The target is a bacterial xylose isomerase-like TIM barrel domain-containing protein: MKGHPGYQCDTAEWAIAVCDAVGSEHLKILYDIYHQQIMQGDVIARIRQYRDYIGHYHTAGVPGRRELDDRQEINYPAVMRAIVESGYDGFVGHEFIPTWDDPLAALRHAIGVCDV

The starting design is a 94-residue minibinder: GLKHEWVNPEESGEPVEVSEEDGEISQDEDTGLYIVSFPDNPALSFYLTPESKEEAKLLIKLIRKAVRELAKEEGVDLSPKEVRKLLDVYFTPQ

In silico complex, binder last:
Amino acid sequence: MKGHPGYQCDTAEWAIAVCDAVGSEHLKILYDIYHQQIMQGDVIARIRQYRDYIGHYHTAGVPGRRELDDRQEINYPAVMRAIVESGYDGFVGHEFIPTWDDPLAALRHAIGVCDV
Amino acid sequence: GLKHEWVNPEESGEPVEVSEEDGEISQDEDTGLYIVSFPDNPALSFYLTPESKEEAKLLIKLIRKAVRELAKEEGVDLSPKEVRKLLDVYFTPQ
């Protein structure tokens, strides 16, 4: 059985309904890859499905919203290829809580992983 | 290719300067955003490209209205505080 209507449904689907209700070209979804993985997974399929509604992307490692290193579970190169293939050419925001001694190195690493 | 930027999780949710006419928005955060490093509830995350700060404020009001109305259709009355806790709004300054 599907979840309850409203607050247990896919948060992206809720955000899409809001976008449709407001009806402004200046309002898009921020697709938080970290949040999507935690709540539902199926990250790439949802990127493809919602591509016309997505205006920005955020990354972070799961679990813990940490760096994009080998302790986190998301296949970021595959996700980024899907983003590029969807026609997106904007910014990707790296929003993680660094645990490395050198946070700039963590950011450079994330950029390297995601630069497809 | 893609362009990259850093978003500080403790300061993320880019400050949204809201009007005093929408007092609850400006009073709590002055940022317009509620960001939780480990959210327990779903967050509705939006990205705005307003042509002015006045349009940003209008869009935020419309988003909040839409959230309350959609919730009402599901039989739920959300308070303004509850609506704020559901929203994560990012907007690029002009």
């Amino acid at each position: 059985m599907k979840g309850h209507p409203g607050y247990q449904c896919d948060t992206a689907e809720w955000a899409i309904a809001v976008c449709d209700a407001v009806g402004s070209e200046h309002l898009k979804i921020l697709y938080d890859i970290y949040h999507q993985q935690i709540m539902q997974g199926d990250v790439i399929a949802r990127i493809r499905q919602y591509r016309d509604y997505i205006g920005h992307y955020h990354t972070a490692g799961v679990p813990g919203r940490r760096e994009l290193d080998d302790r986190q579970e998301i296949n970021y190169p595959a996700v980024m290829r899907a983003i590029v293939e969807s026609g997106y050419d904007g910014f990707v925001g790296h929003e993680f809580i660094p645990t490395w001694d050198d946070p700039l190195a963590a950011l450079r690493h994330a950029i390297g992983v995601c630069d497809v | 290719g893609l362009k990259h930027e850093w978003v500080n999780p403790e300061e993320s949710g880019e400050p949204v300067e809201v009007s005093e006419e929408d007092g609850e928005i400006s009073q709590d955060e002055d940022t317009g955003l509620y960001i939780v490093s480990f959210p327990d509830n779903p967050a509705l995350s939006f990205y705005l490209t307003p042509e002015s700060k006045e349009e940003a404020k209008l869009l935020i009001k419309l988003i909040r209205k839409a959230v309350r109305e959609l919730a009402k259709e599901e039989g739920v009355d959300l308070s303004p505080k509850e609506v704020r806790k559901l929203l994560d709004v990012y907007f690029t300054p002009q």

The site combines exposed strands with neighbouring helices. Binder strand 1 pairs with the target backbone around Val92 and His94, and binder strand 3 pairs around target Lys28 and Leu30. Binder helix 1 lies along target Trp14, Val18 and Val22. Every structure here, like every gain, loss or tie, is computed rather than measured. Each round makes substitutions in the incumbent, the best binder so far.

In round 1, p.Leu44His with p.Leu86Lys is predicted to keep binding steady. Leu44 rests against target Trp14 and Ala15, whereas histidine lies by target Thr11, Ala12 and Tyr31 and hydrogen-bonds to Gln36 and the Asp32 backbone. Lys86 trades a glancing contact with target Tyr7 for Cys9. New polar bonds may merely offset the lost hydrophobic contact, and the incumbent stays.

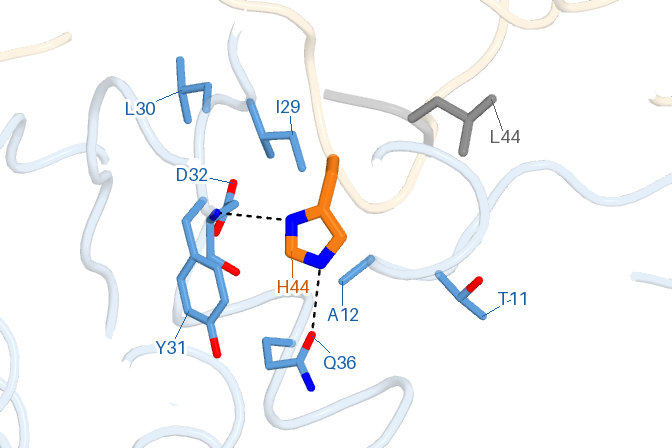
Binder p.Leu44His near target Thr11, Tyr31, Asp32 and Gln36, with the old side chain gray, the new one orange and target residues blue. The close-ups each come from a single predicted structure, whose polar contacts are dashed; the text follows the consensus of the predictions, so the two can differ.

With p.Leu59Thr and p.Ala71Met introduced in round 2, predicted affinity falls. The shorter Thr59 loses leucine's contact with target His26, while Met71 reaches target Cys9 and Trp14, where alanine only grazed Trp14. The loss at His26 may outweigh that gain, and neither substitution is kept.

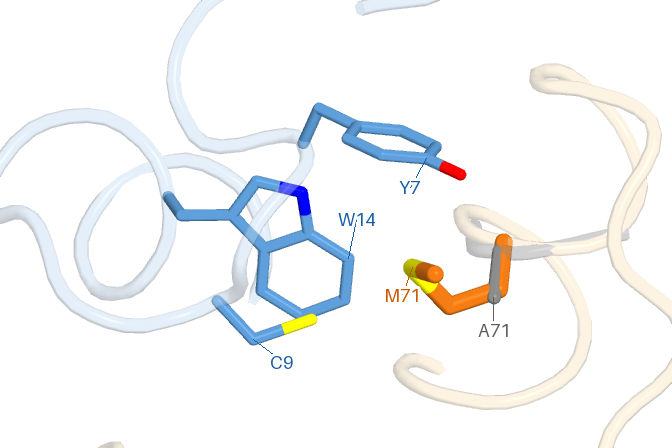
Binder p.Ala71Met with target Tyr7, Cys9 and Trp14.

Round 3's variant, p.Pro39Tyr, is computed to preserve affinity. The loop proline skims target His35 and Arg65, and tyrosine finds no lasting partner. An aromatic ring apparently adds little here, so proline remains.

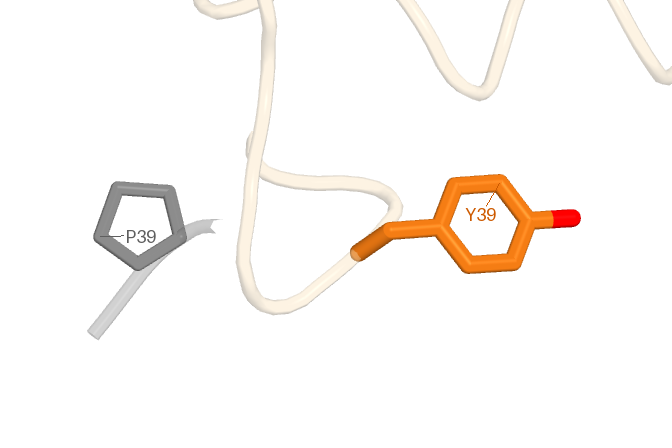
Binder p.Pro39Tyr, with the old binder overlaid on the new pose and no target residue close enough to draw.

In round 4, the affinity of the p.Tyr47Phe, p.Leu48Ile, p.Lys81Ser and p.Tyr90Lys variant is estimated to be close to the incumbent's. Phe47 retains the backbone pairing with target Lys28 and the contacts with Gly55 and His56, suggesting that the hydroxyl is dispensable. Ile48 still meets target Leu27. Lys90 gives up target Leu30, and position 81 stays clear of the interface. Nothing is carried forward.

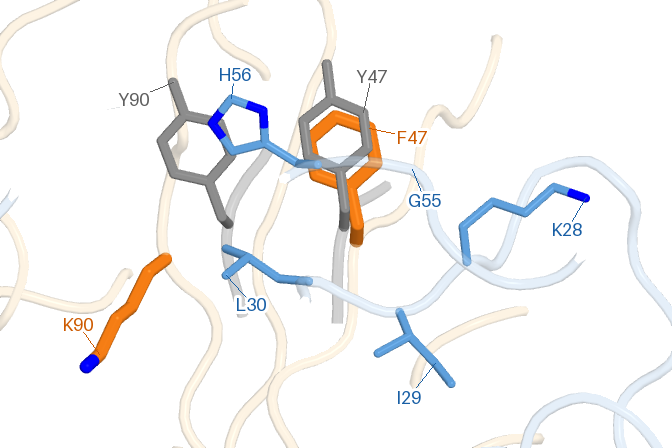
Binder p.Tyr47Phe and p.Tyr90Lys with target Lys28, Leu30, Gly55 and His56.

In round 5, p.Val76Met is expected to leave the complex about as stable as before. Valine has no regular partner, while the longer methionine reaches target His4 and Trp14. Extra contact need not mean a better design, and valine stays.

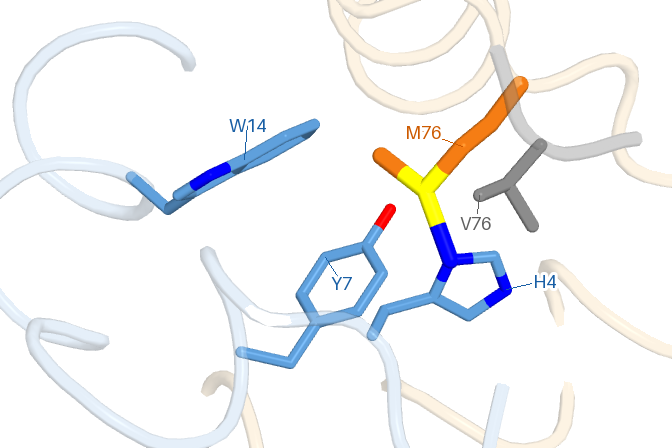
Binder p.Val76Met with target His4, Tyr7 and Trp14.

In round 6, p.His4Leu with p.Ile63Trp sharply lowers predicted binding, and no reliable arrangement of the complex emerges. In the incumbent, binder His4 hydrogen-bonds to target His94 and touches Ile111 and Cys114, while binder Ile63 meets target Leu27. Leucine cannot make that side-chain bond, and tryptophan may be too bulky. Either could be responsible, and both are dropped.

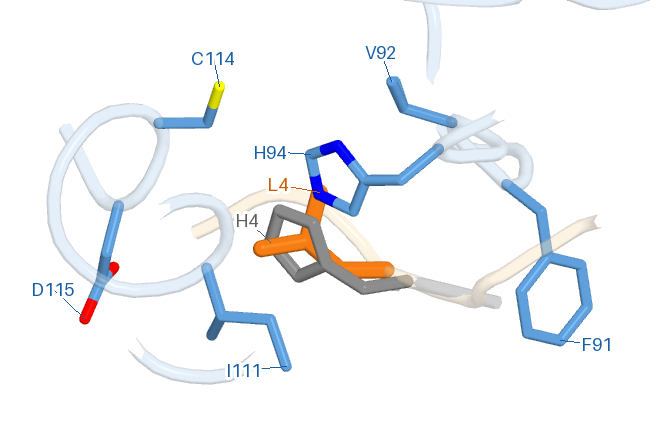
Binder p.His4Leu with target His94, Ile111 and Cys114.

With p.Glu5Ile and p.Phe91Tyr introduced in round 7, predicted affinity rises. Ile5 gives up glutamate's hydrogen bond to target His56 but lies against His56, Phe91 and Gly93, keeping the backbone pairing. A branched, nonpolar residue plausibly suits this strand. Binder position 91 has no regular target contact before or after, though its contribution cannot be separated. Elsewhere, binder Ala43 gains backbone pairing with target Asp32. This variant becomes the incumbent.

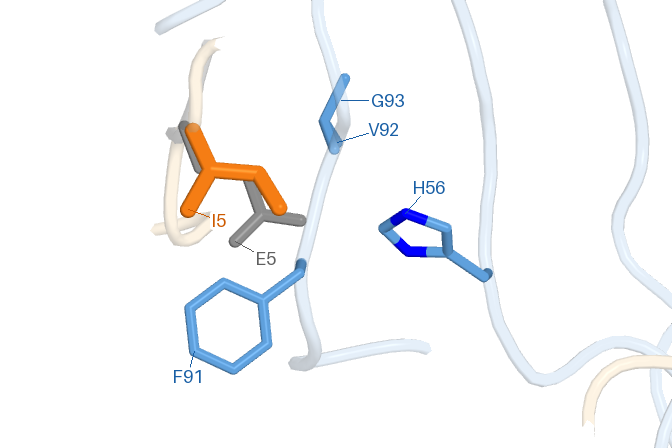
Binder p.Glu5Ile with target His56, Phe91, Val92 and Gly93.

Round 8's variant, combining p.Leu44Met, p.Phe46Ala, p.Glu55Lys and p.Glu74Phe, is computed to lower affinity greatly and cannot be placed with confidence. Phe46 had filled a hydrophobic patch of target Ala15, Val18, Cys19 and Leu27, which alanine is probably too small to cover. However, Leu44 by target Ile29 and Tyr31, Glu55 by His26 and Glu74 by Met1 also change. The set is discarded.

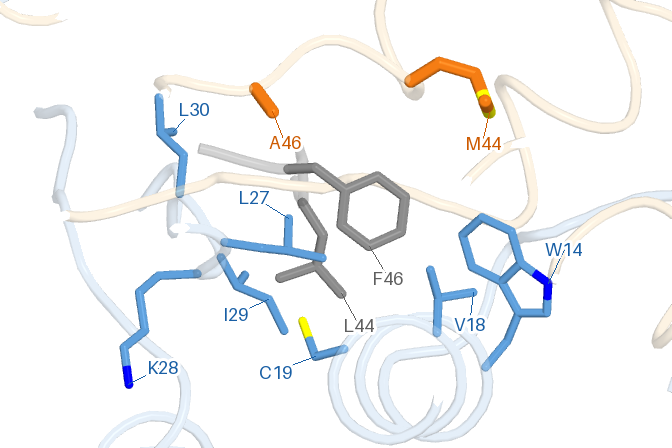
Binder p.Phe46Ala and p.Leu44Met, overlaid on the earlier pose, with target Trp14, Val18, Cys19, Leu27 and Ile29.

In round 9, the affinity of the p.Phe38Asn and p.Leu48Asp variant is estimated to be far below the incumbent's. Asn38 loses phenylalanine's contact with target Cys9, and Asp48 only brushes target His26 and Leu27, where leucine sat against Leu27. Given the tolerated isoleucine earlier, position 48 probably prefers an aliphatic group to a charge, though Asn38 may share the blame. Neither is kept.

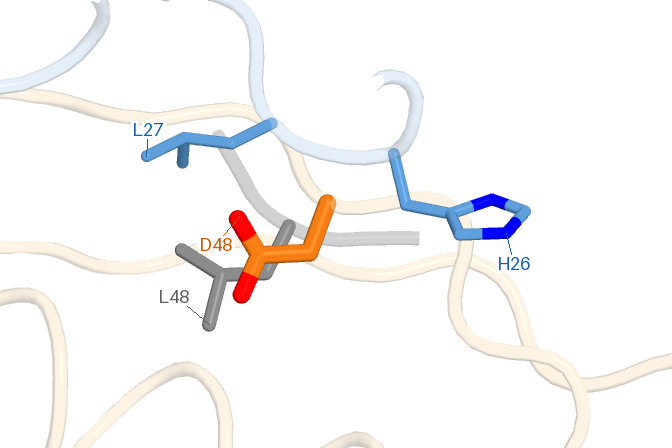
Binder p.Leu48Asp with target His26 and Leu27.

In round 10, the combination of p.Leu2Glu, p.Lys3Arg, p.Asp40Ser and p.Phe46Glu is expected to weaken the complex severely, and its modelled placement is unreliable. Leu2 had nestled among target Met80, Val84, Tyr88 and Val92, so it and Phe46 both become charged at hydrophobic patches, a likely cost. Lys3 had paired with target Gly90 and Val92, while Asp40 only skimmed target Met39. The incumbent stands.

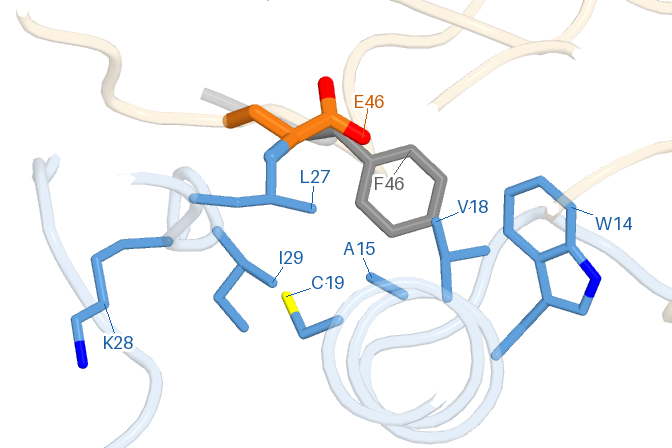
Binder p.Phe46Glu with target Ala15, Val18, Cys19 and Leu27.

In round 11, p.Val76Glu lowers predicted binding. In this incumbent valine touches target His4, whereas glutamate lies against target Tyr7 without a hydrogen bond. Binder Ile35 and Pro42 also lose target Leu30 and His35, respectively. An unpartnered charge or a shifted fit could explain the decline, and valine is retained.

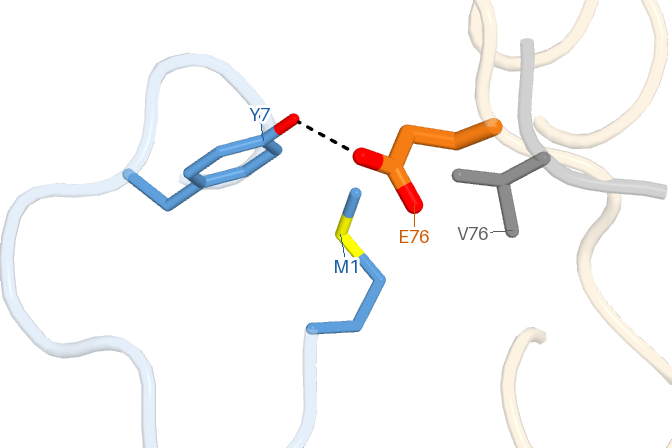
Binder p.Val76Glu with target Met1 and Tyr7, the old binder overlaid on the new pose.

With p.Leu48Ala, p.Glu51Ile, p.Leu59Lys and p.Leu86Met introduced in round 12, predicted affinity falls steeply, leaving no dependable model of the complex. Leu48 had covered target Leu27, Glu51 and Leu59 had flanked His26, and Leu86 had just reached Cys9. Disturbing so much around His26 and Leu27 is a plausible cause, and all are dropped.

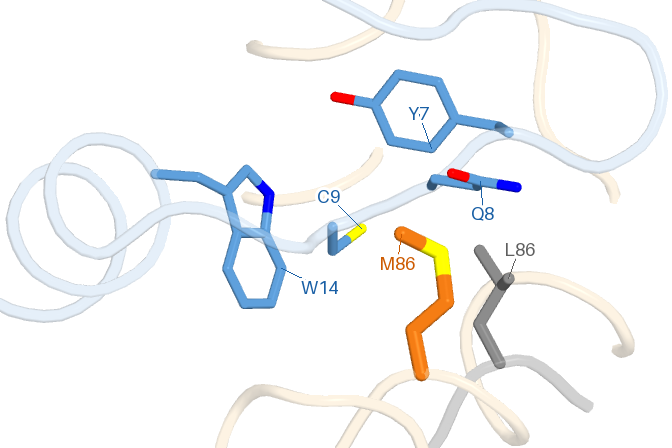
Binder p.Leu86Met, overlaid on the earlier pose, with target Tyr7, Gln8, Cys9 and Trp14.

Round 13's variant, p.Pro39Val, is computed to enhance affinity. Neither proline nor valine holds a target contact, but binder Leu44 gains target Tyr50 and binder Phe46 gains Ile29, while binder Thr49 loses a hydrogen bond to His26. The effect seems indirect, perhaps through the loop's shape. Removing proline cannot be the whole explanation, since tyrosine was neutral in an earlier background. Val39 joins the incumbent.

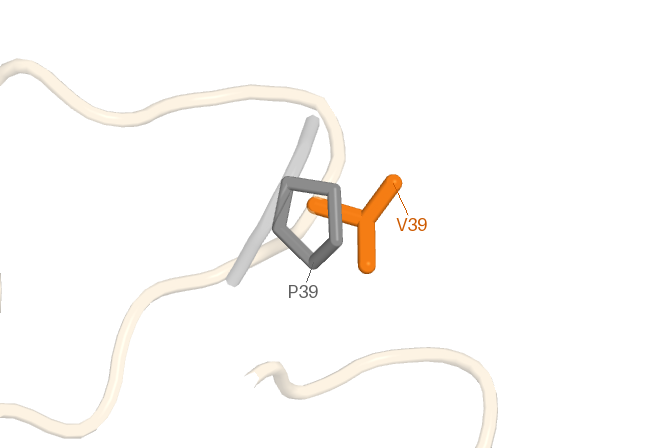
Binder p.Pro39Val, with no target residue close enough to draw.

In round 14, the p.Asn8Asp variant's affinity is estimated to be close to the incumbent's. Neither side chain engages the target from this loop, so the added charge probably has little to act on. Asparagine stays.

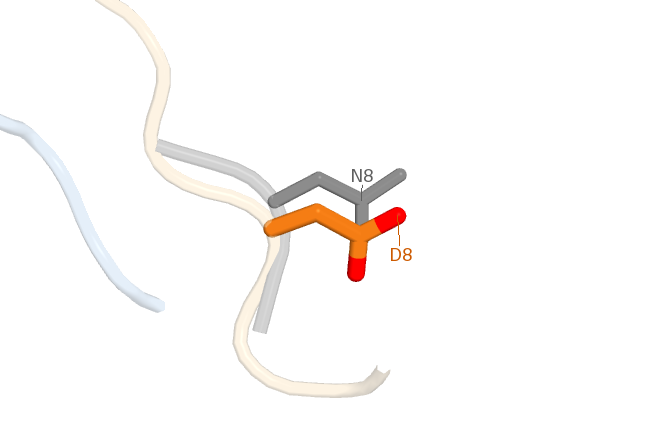
Binder p.Asn8Asp, with no target residue near enough to show.

In round 15, the combination of p.Ile5Glu, p.Trp6Tyr, p.Ala43Asp and p.Tyr47Ser is expected to weaken the complex. Glu5 loses target Gly93. Tyr6 hydrogen-bonds to the target Phe96 backbone but gives up tryptophan's contacts with His94 and Pro98. Asp43 loses the pairing with target Asp32. Ser47 keeps its backbone pairing but no longer covers target Leu30, Gly55 and His56. Backbone bonds seem to need side-chain cover as well, and none of these is adopted.

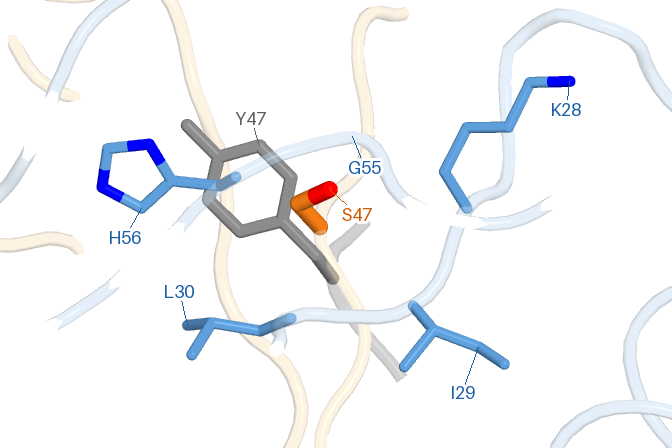
Binder p.Tyr47Ser with target Lys28, Leu30, Gly55 and His56.

In round 16, p.Leu2Thr with p.Pro42Tyr, p.Leu59His and p.Glu74Met greatly lowers predicted binding. Thr2 leaves target Val84, Tyr88 and Val92 for Met80 and a bond to the Cys114 backbone. Tyr42 loses target His35 and Met39, His59 moves from target His26 to bond with Ser24, and Met74 keeps contact with target Trp14 but loses glutamate's hydrogen bond. The new polar bonds apparently cannot replace the lost packing, and the incumbent holds.

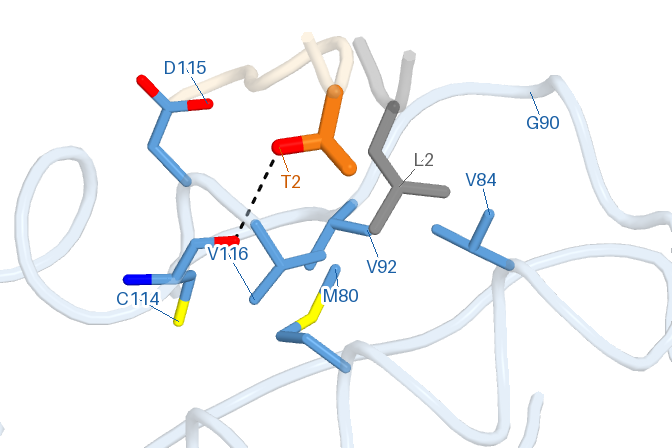
Binder p.Leu2Thr with target Met80, Val84, Val92 and Cys114.

With p.Asn8Asp, p.Ser26Asp, p.Asn41Asp and p.Val76Glu introduced in round 17, predicted affinity rises. Positions 8 and 26 remain off the interface. Asp41 keeps target Thr11 and exchanges Met39 for Gln8. Glu76 hydrogen-bonds to target His4, where the incumbent's valine has no regular contact. Glu76 alone was unfavorable in round 11, when it lacked that bond, and Asp8 alone was neutral, so context appears to matter and no single substitution earns the credit. All are carried forward.

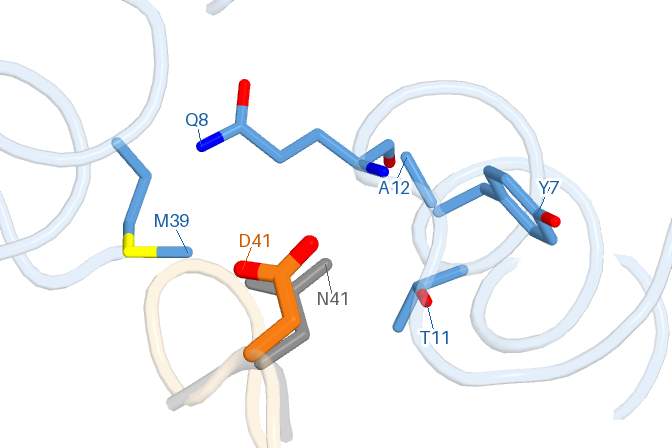
Binder p.Asn41Asp with target Gln8, Thr11 and Met39.

Round 18's variant, combining p.Glu51Tyr, p.Leu59Met, p.Leu62Tyr and p.Ala66Gly, is computed to lower affinity greatly. Tyr51 and Met59 still touch target His26, and Tyr62 still touches Val22, but Gly66 loses Val18. Binder Ala43 also loses its pairing with target Asp32. Glycine may loosen helix 1, though the contacts do not fully explain so large a drop. The set is discarded.

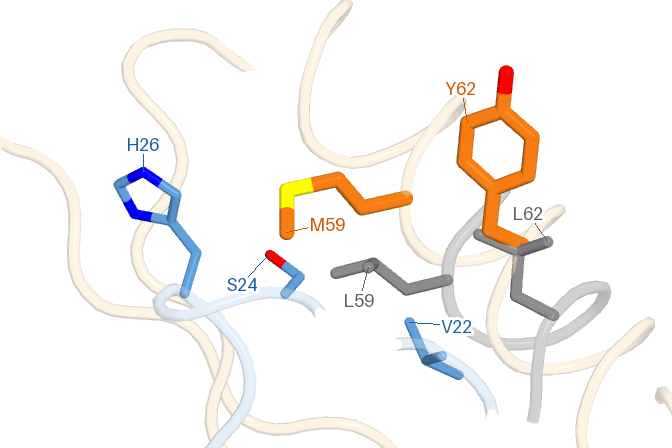
Binder p.Leu59Met and p.Leu62Tyr with target Val22, Ser24 and His26.

The best design overall is that of round 17, carrying p.Glu5Ile, p.Asn8Asp, p.Ser26Asp, p.Pro39Val, p.Asn41Asp, p.Val76Glu and p.Phe91Tyr. It is predicted to bind far better than the start, with a confidently modelled interface.

Its sequence is: GLKHIWVDPEESGEPVEVSEEDGEIDQDEDTGLYIVSFVDDPALSFYLTPESKEEAKLLIKLIRKAVRELAKEEGEDLSPKEVRKLLDVYYTPQ

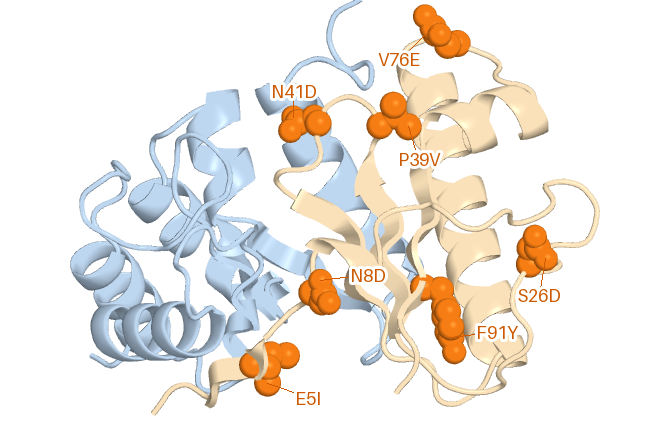
The whole final complex, with the target pale blue, the binder pale orange and side chains that differ from the start as orange spheres.

For this target, the predictions favor a binder that pairs with both exposed strands and covers the adjoining hydrophobic surface. Along target Gly90 to His94, they favor leucine at binder position 2, a hydrogen-bonding histidine at 4, nonpolar isoleucine at 5 and a large aromatic at 6. Along target His26 to Asp32, they favor alanine at binder position 43, phenylalanine at 46, an aromatic at 47 and leucine or isoleucine at 48. Binder helix 1 supplies aliphatic side chains, with Leu59 against target His26 and Leu62, Ile63 and Leu70 along the target helix, and binder Phe38 meets target Trp14. At the margins, valine is favored at binder position 39, and acidic residues at 41 and 76 can suit, depending on context.

The predictions argue against charging or shrinking the hydrophobic anchors at binder positions 2, 46 and 48, replacing Leu59, and putting tryptophan at 63 or glycine at 66. These warnings come from combined substitutions, so the evidence is firmer for each region than for any single residue.